The starting design was an 85-residue minibinder that laid two helices against a largely helical face of a zinc ribbon domain-containing protein from Methylococcales. All structures and outcomes were computed, and none was confirmed by experiment.

Target sequence: MERCPCCNARLAGAQFCPRCQADLGSVLGSEQFARHCLSKALQCWLADDRQLTNLALAKSIFLKQTPLALVFRDFIIRQQCENVLGLLEKKKYPEAKESLSLMRDLHPDDKFLTQLYRFTKYLLVKDIIKFSSCKPSESSMSSNPDSLPSSGISNC

Starting design: SPEEEDARDENYERAAQELLQMISDLRAQAVRQLREIEAAEMGGAGRRAARRRRKQIRMLDRLYARVSRAMAAHRREAARRRARR

The two are predicted to dock like this:
């Protein structure tokens, strides 16, 4: 531990923080608690509770970022992304958006998840507008200036 | 620095082995629970509980394989870094 978790002061191996006098012996319990949270994340994942899985795993990583927790996070994100792509293929955009929101709680800095979330929101809004307009004709001349997104945008 | 890279590689290896052990322990627990469910005659509730345990075993086997592949890939990358020194 290089810095106090309470005040970010440099510790140089001290048991008590020289700035805020925090008892860093209790931080050793933080590593044990991070391990407990990881075990909880595995148990929630086995129970198919994605929300609790993501929350417990994020808490474990916050308490102590370990390669073990990051490997599991990568696996979870990959698994859940495969599910999201299936939902998008079936045009279940609200369900895909909800799943991506939970994944962003787990890894808020992931640029791919952010882009996928924005794309999913775009598809959801576009689908609502298309349904609400109730235009029966395919007005390619009036509705298709080159402003329409490519067919690739409507596929993930 | 080479010493810091080697320490990170050793920490990664230990962490991956610990994760594999945790997965193995959870799998053994799931297998024991499945055997208990199969030994008990519980009808439809027992069938659902058994399906859940079998699914959990498959999930744990997939995670085990993924961690094993990640560990093997890391070993190859670490060996390449050391060879470039």
């Amino acid at each position: 531990m290089e810095r106090c978790p309470c005040c970010n002061a440099r510790l140089a191996g001290a048991q008590f923080c020289p700035r805020c006098q925090a008892d860093l012996g209790s931080v050793l319990g933080s590593e044990q608690f991070a391990r407990h949270c990881l075990s909880k994340a595995l148990q929630c994942w086995l129970a198919d509770d994605r929300q609790l899985t993501n929350l417990a795993l994020a808490k474990s990583i916050f308490l102590k970022q370990t390669p073990l927790a990051l490997v599991f996070r990568d696996f979870i994100i990959r698994q859940q992304c495969e599910n999201v792509l299936g939902l998008l293929e079936k045009k279940k955009y609200p369900e895909a958006k909800e799943s991506l929101s939970l994944m962003r709680d787990l890894h808020p800095d992931d640029k791919f998840l952010t882009q996928l979330y924005r794309f999913t929101k775009y598809l959801l809004v576009k689908d609502i507008i298309k349904f609400s307009s109730c235009k029966p004709s395919e007005s390619s001349m009036s509705s298709n200036p080159d402003s329409l997104p490519s067919s690739g945008i409507s596929n993930c | 620095s080479p010493e810091e890279e080697d320490a990170r590689d050793e920490n990664y290896e230990r962490a991956a082995q610990e994760l594999l052990q945790m997965i193995s322990d959870l799998r053994a627990q799931a297998v024991r629970q499945l055997r208990e469910i199969e030994a008990a005659e519980m009808g439809g509730a027992g069938r659902r509980a058994a399906r859940r345990r079998r699914k959990q075993i498959r999930m744990l086997d997939r995670l085990y394989a993924r961690v094993s592949r990640a560990m093997a890939a890391h070993r190859r990358e670490a060996a390449r870094r050391r060879a470039r020194r």

On binder helix 1, Tyr12, Ala15 and Leu19 covered the target's Pro67, Leu68 and Val71, while binder Met22 and Leu26 followed target Ser39, Leu42 and Leu46. Helix 2 set Met59, Leu60 and Leu63 against the target's hydrophobic Trp45, Leu46, Phe72 and Phe75. Each candidate was built on and compared with the template, the best design up to that point.

## Candidate 1: E18Y/R62Y

Per the model, E18Y/R62Y probably lowered affinity greatly. Binder Glu18 had formed a salt bridge with target Arg35, while binder Arg62 only grazed target Phe75. Losing the charge pair may have mattered, but the variant could not be placed reliably, and neither edit was tested alone.

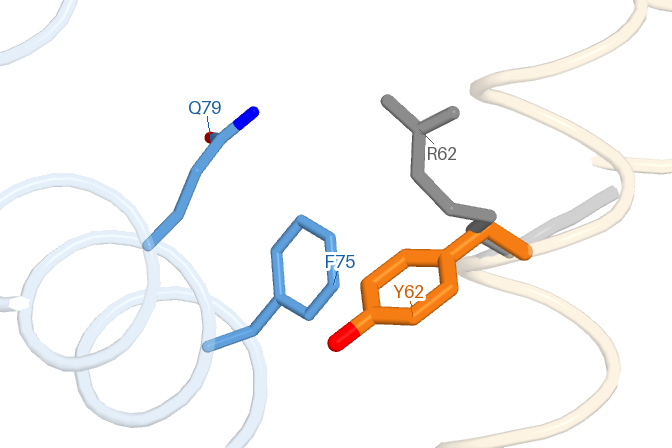
R62Y overlaid on the template's pose near target Phe75 and Gln79, with the old side chain gray, the new one orange and target residues blue. Here and below, any dashes link polar atoms that lie close in one sampled model; only those that persist from model to model count as bonds in the text.

## Candidate 2: L26W/M59L/R66E

Following L26W/M59L/R66E, predicted binding was sharply reduced. The edits reshaped two side chains resting on target Leu46 and gave target Asp74 an acid in place of its salt-bridge partner. Crowding and repulsion were both plausible, though no dependable complex emerged to distinguish them.

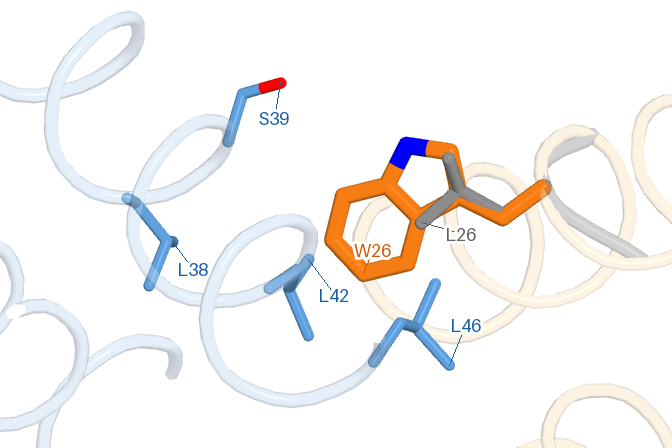
L26W overlaid on the template's pose beside target Leu38, Ser39, Leu42 and Leu46.

## Candidate 3: M59V

The M59V variant showed much poorer predicted binding. Binder Met59 had lain across target Trp45 and Leu46, and without it the binder's placement became uncertain. Valine, short and branched near the backbone, probably lacked the reach to cover both.

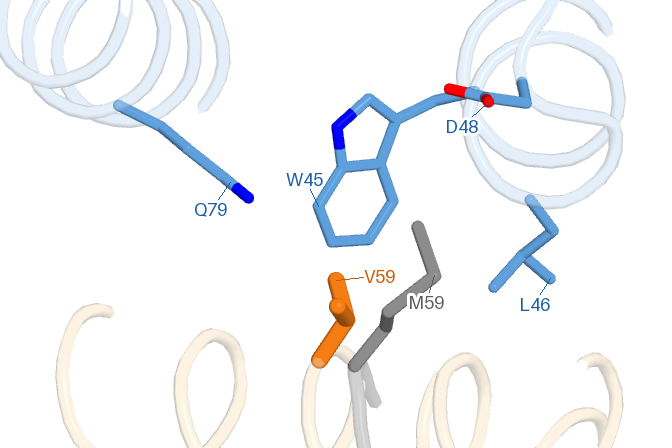
M59V with target Trp45, Leu46, Asp48 and Gln79.

## Candidate 4: K55R/R66M

K55R/R66M severely weakened modelled binding. Binder Lys55 and Arg66 had paired with target Asp48 and Asp74, respectively. The first edit kept the charge but changed its geometry, and the second removed a charge. With no trustworthy pose, their shares of the loss remained unknown.

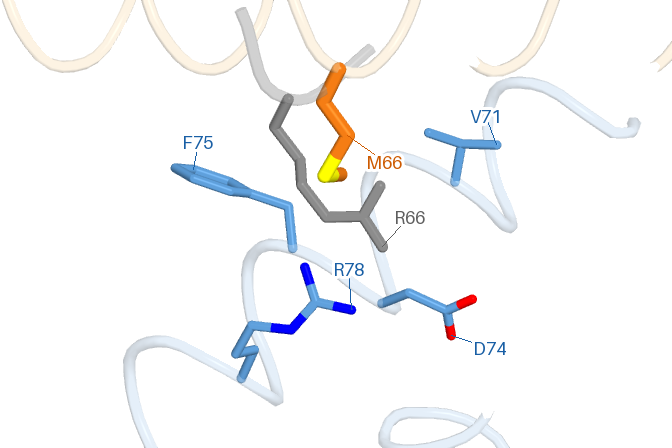
R66M with target Val71, Asp74, Phe75 and Arg78.

## Candidate 5: A15I

According to the model, A15I probably caused a large drop in affinity. Binder Ala15 had sat against target Leu68, whereas the variant found no clear placement. Isoleucine's bulk close to the backbone may have fitted poorly there.

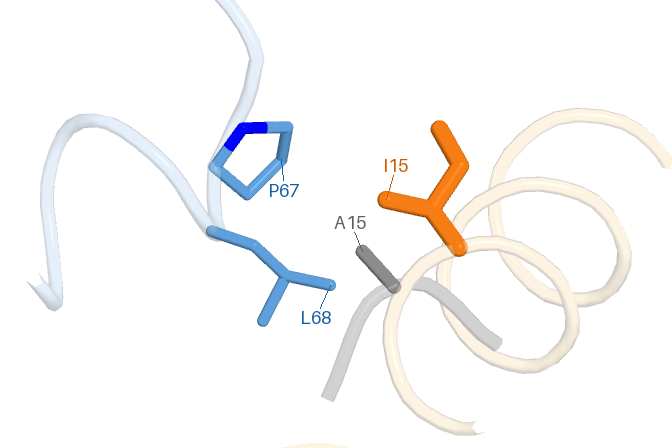
A15I beside target Pro67 and Leu68.

## Candidate 6: L19K/L26M/L63D

After L19K/L26M/L63D, computed binding fell steeply. All three binder leucines had touched hydrophobic groups, Leu63 lying among target Trp45, Phe72 and Phe75. Burying a carboxylate among those rings would be costly, but an unresolved pose and two accompanying edits left that an inference.

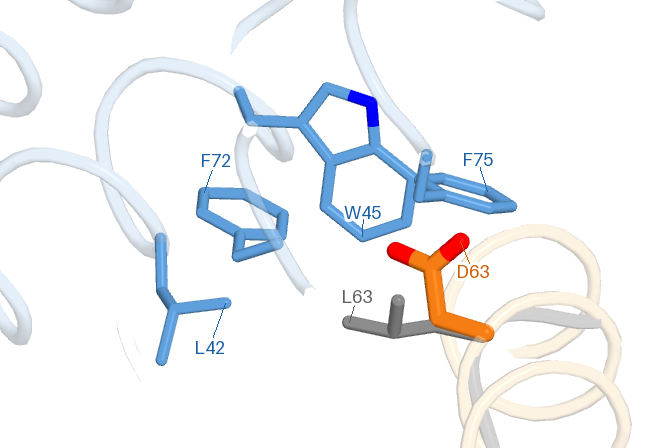
L63D overlaid on the template's pose among target Leu42, Trp45, Phe72 and Phe75.

## Candidate 7: L19D

The L19D variant showed far better predicted binding. Like the leucine before it, binder Asp19 rested on target Leu68, but it added a hydrogen bond to that residue's backbone and a salt bridge to target Arg35. Binder Ala16 also reached target Pro67, and binder Met22 gained target Leu38 and Leu42. Directional polar contacts may have seated helix 1 more precisely. This candidate became the template.

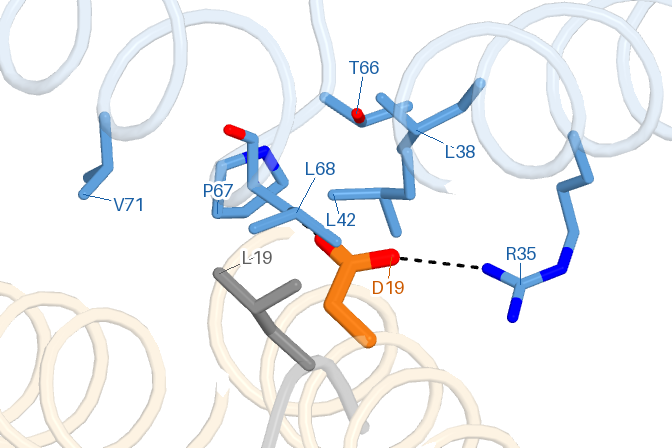
L19D with target Arg35, Leu68 and their neighbours.

## Candidate 8: A15Q/R66Y

A15Q/R66Y improved modelled binding. In the template, binder Arg66 had touched target Val71 and lain near the like charge of target Arg78. Tyr66 kept the valine contact, packed against target Phe75 and hydrogen-bonded to target Asp74. Binder position 15 touched target Pro67 both before and after. A neutral ring plausibly suited its surroundings better than a cation, although neither edit was isolated. Both were carried forward.

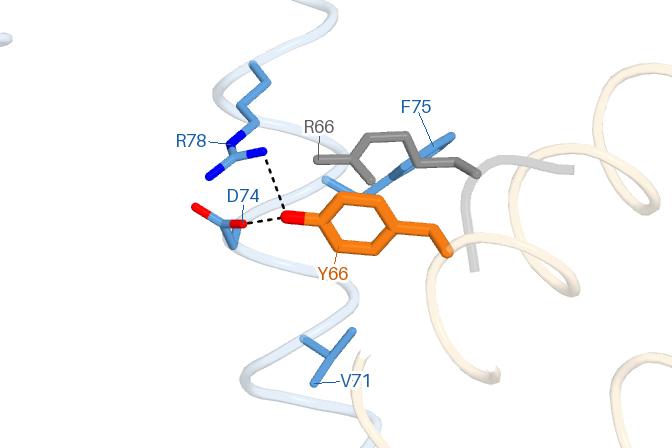
R66Y with target Val71, Asp74, Phe75 and Arg78.

## Candidate 9: E4Y/A7Y

Per the model, E4Y/A7Y probably left affinity about the same. Neither original residue had held a steady contact. Binder Tyr4 stayed free, while Tyr7 met target Arg3 and Asn8 and hydrogen-bonded to the former's backbone. These contacts outside the main site brought no evident benefit, and the template was kept.

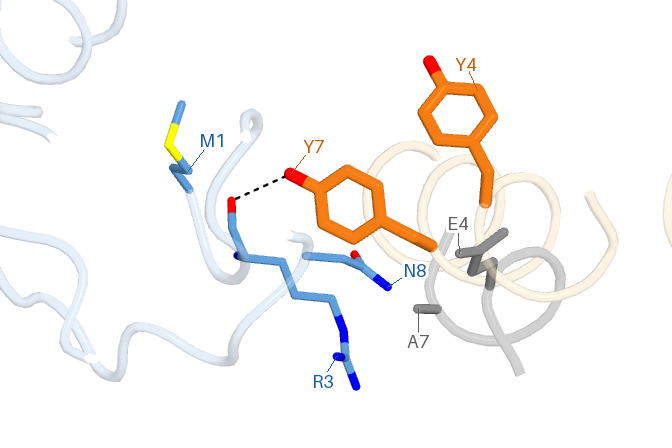
E4Y/A7Y with target Met1, Arg3 and Asn8.

## Candidate 10: Q56M/L60I

Following Q56M/L60I, predicted binding was essentially unaltered. Both binder positions still leaned on target Leu46, though methionine gave up glutamine's hydrogen bond to its backbone. That bond was perhaps dispensable, or offset by new packing from binder Ile23 and Val67. Neither edit was retained.

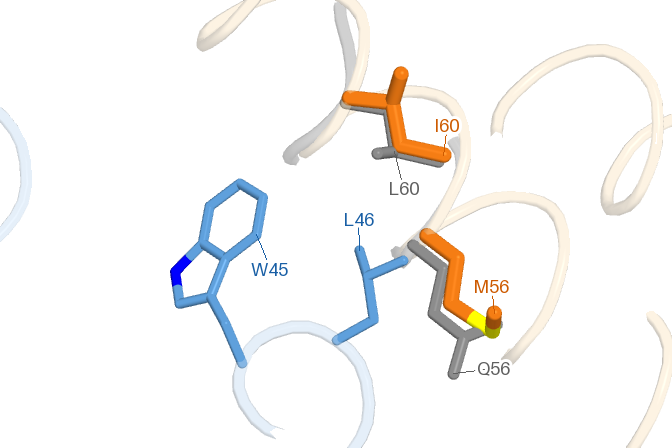
Q56M/L60I beside target Trp45 and Leu46.

## Candidate 11: L60I/L63Y

The L60I/L63Y variant showed far poorer computed binding. Binder Ile60 stayed on target Leu46. Binder Tyr63 kept leucine's three aromatic partners and also reached target Leu42, which binder Leu26 lost. Since L60I had been tolerated in the preceding pair, suspicion fell on tyrosine, probably too large or polar for this pocket.

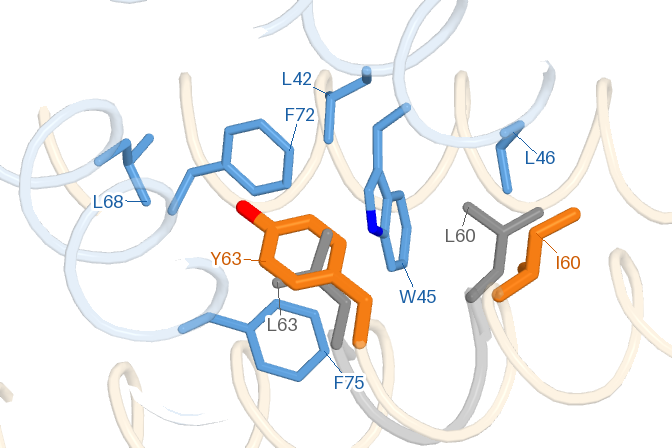
L60I/L63Y among target Leu42, Trp45, Leu46, Phe72 and Phe75.

## Candidate 12: A16Q

A16Q had no appreciable effect on predicted binding. Binder Ala16 had no stable contact in this template, and glutamine extended to target Pro67. That touch apparently added little, and the edit was set aside.

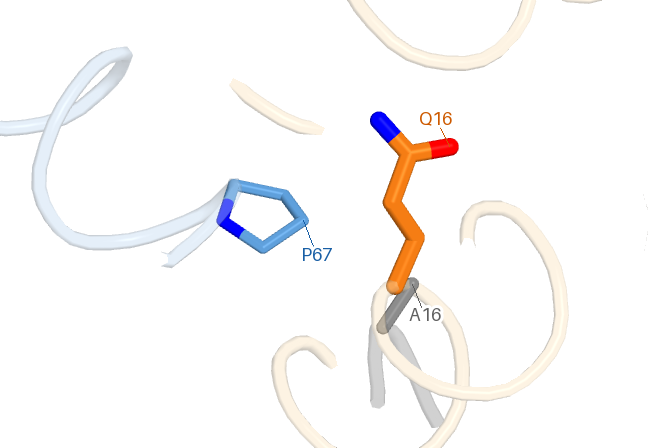
A16Q beside target Pro67.

## Candidate 13: Y12F/M59V/L63V

The model indicated that Y12F/M59V/L63V probably cut affinity heavily. Binder position 12 lost target Pro67, position 59 traded target Leu46 for Phe75, and position 63 kept only target Phe75. The binder shifted, its Arg52 and Arg53 replacing Lys55 at target Asp48. The valines probably underfilled the hydrophobic centre, consistent with M59V alone.

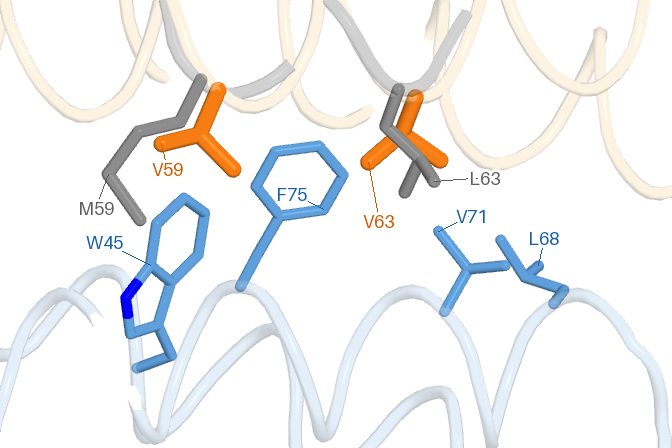
M59V/L63V near target Trp45, Leu68, Val71 and Phe75, with the old binder overlaid on the new pose.

## Candidate 14: Q15E

After Q15E, modelled binding was much the same. Binder Glu15 kept glutamine's contact with target Pro67 and added a salt bridge to target Lys64. The attraction may only have repaid the cost of stripping water from the charges. The template retained Gln15.

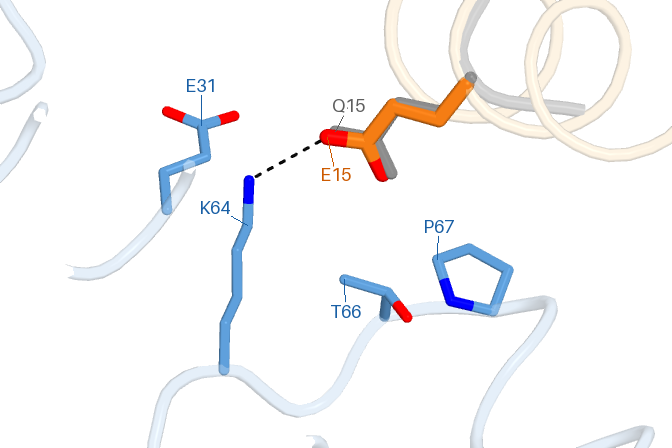
Q15E with target Glu31, Lys64, Thr66 and Pro67.

## Candidate 15: N11K/R14S

The N11K/R14S variant showed practically unchanged predicted binding. Binder Asn11 had lacked a steady partner, and Arg14 had merely brushed target Glu2. Serine lost that touch, and lysine brought a like charge near target Lys64. Both positions seemed peripheral, and the template stood.

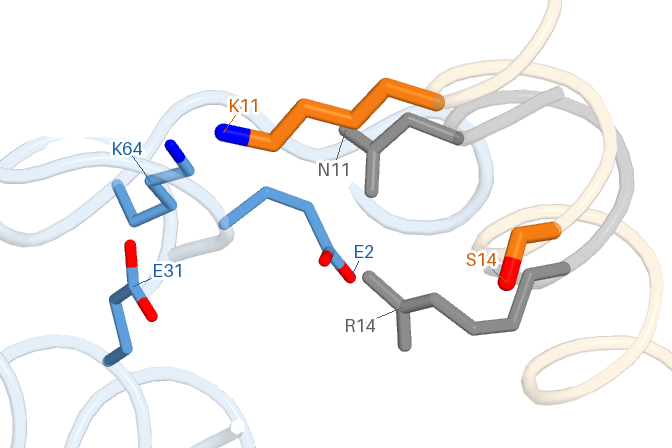
N11K/R14S with target Glu2, Glu31 and Lys64.

## Candidate 16: Y12W

Y12W made little difference to computed binding. Binder Trp12 lay on target Pro67 as tyrosine had, suggesting that either ring covered the proline adequately. The template was unchanged.

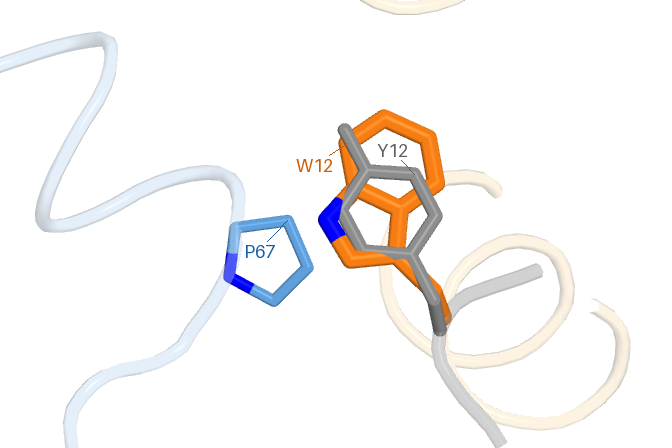
Y12W beside target Pro67.

## Candidate 17: L60F/L63F

Per the model, L60F/L63F probably lowered affinity. Binder position 60 moved from target Leu46 to Trp45, while position 63 kept target Phe72 but exchanged Trp45 and Phe75 for Leu68 and Val71. The pose shifted, parting binder Tyr12, Lys55 and Met59 from target Pro67, Asp48 and Leu46, respectively. The rings were presumably too bulky for the original fit and were not kept.

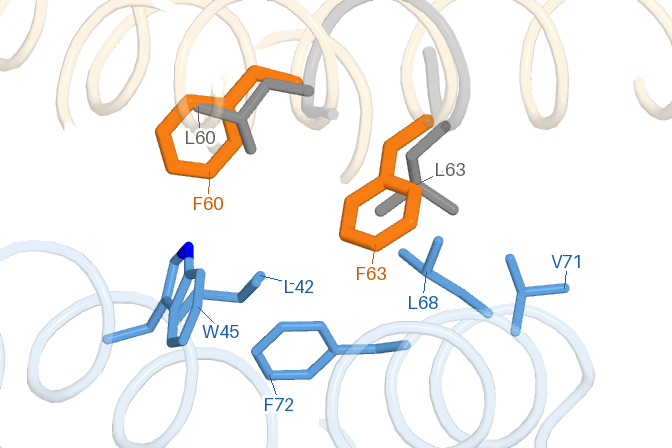
L60F/L63F near target Trp45, Leu68, Val71 and Phe72, with the old binder overlaid on the new pose.

## Candidate 18: Y12W/A16Q/D19L

Following Y12W/A16Q/D19L, predicted binding was enhanced. Binder Trp12 remained on target Pro67, while Gln16 now hydrogen-bonded to that proline's backbone and touched target Val71. Binder Asp19, already without its salt bridge in this template, gave way to a leucine that kept the packing on target Leu68 but lost the backbone hydrogen bond. Binder Gln15 and Glu18 gained packing on target Leu68 and Arg35, respectively.

Y12W and A16Q had each been neutral alone, and leucine had been far inferior to aspartate in the starting design. The preference at position 19 therefore seemed to depend on its neighbours, with Gln16 perhaps taking over as the polar anchor. All three edits were retained.

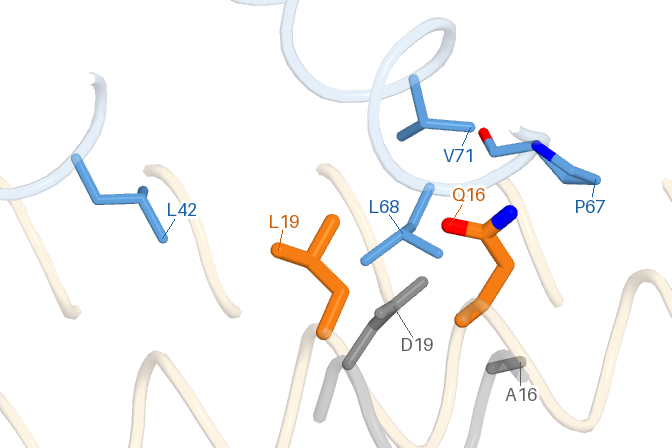
A16Q/D19L with target Leu42, Pro67, Leu68 and Val71.

## The resulting design

Candidate 18 ranked best overall. It differed from the start by Y12W/A15Q/A16Q/R66Y and was predicted to bind far better, through a confidently modelled interface.

Final sequence: SPEEEDARDENWERQQQELLQMISDLRAQAVRQLREIEAAEMGGAGRRAARRRRKQIRMLDRLYAYVSRAMAAHRREAARRRARR

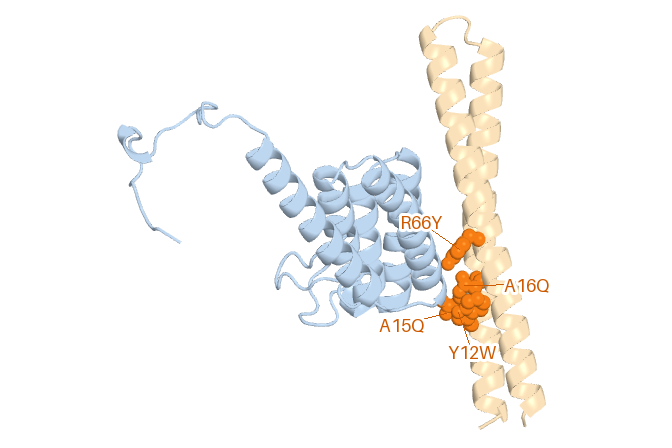
The whole final complex, with the target pale blue, the binder pale orange and side chains that differ from the start as orange spheres.

The predictions favored an aliphatic core: binder Met59 across target Trp45 and Leu46, and binder Leu63 among target Trp45, Phe72 and Phe75, flanked by binder Met22, Leu26 and Leu60. Around it, the best design paired binder Glu18 with target Arg35 and binder Lys55 with target Asp48, and set a neutral aromatic at binder position 66 against target Phe75.

On binder helix 1, they favored tyrosine or tryptophan at 12, accepted glutamine or glutamate at 15, and appeared to reward a hydrogen bond from 16 or 19 to the target backbone at Pro67 or Leu68. They disfavored isoleucine at 15, valine at 59, and every candidate that made position 63 smaller, charged or aromatic. Extra contacts at the periphery offered little predicted gain.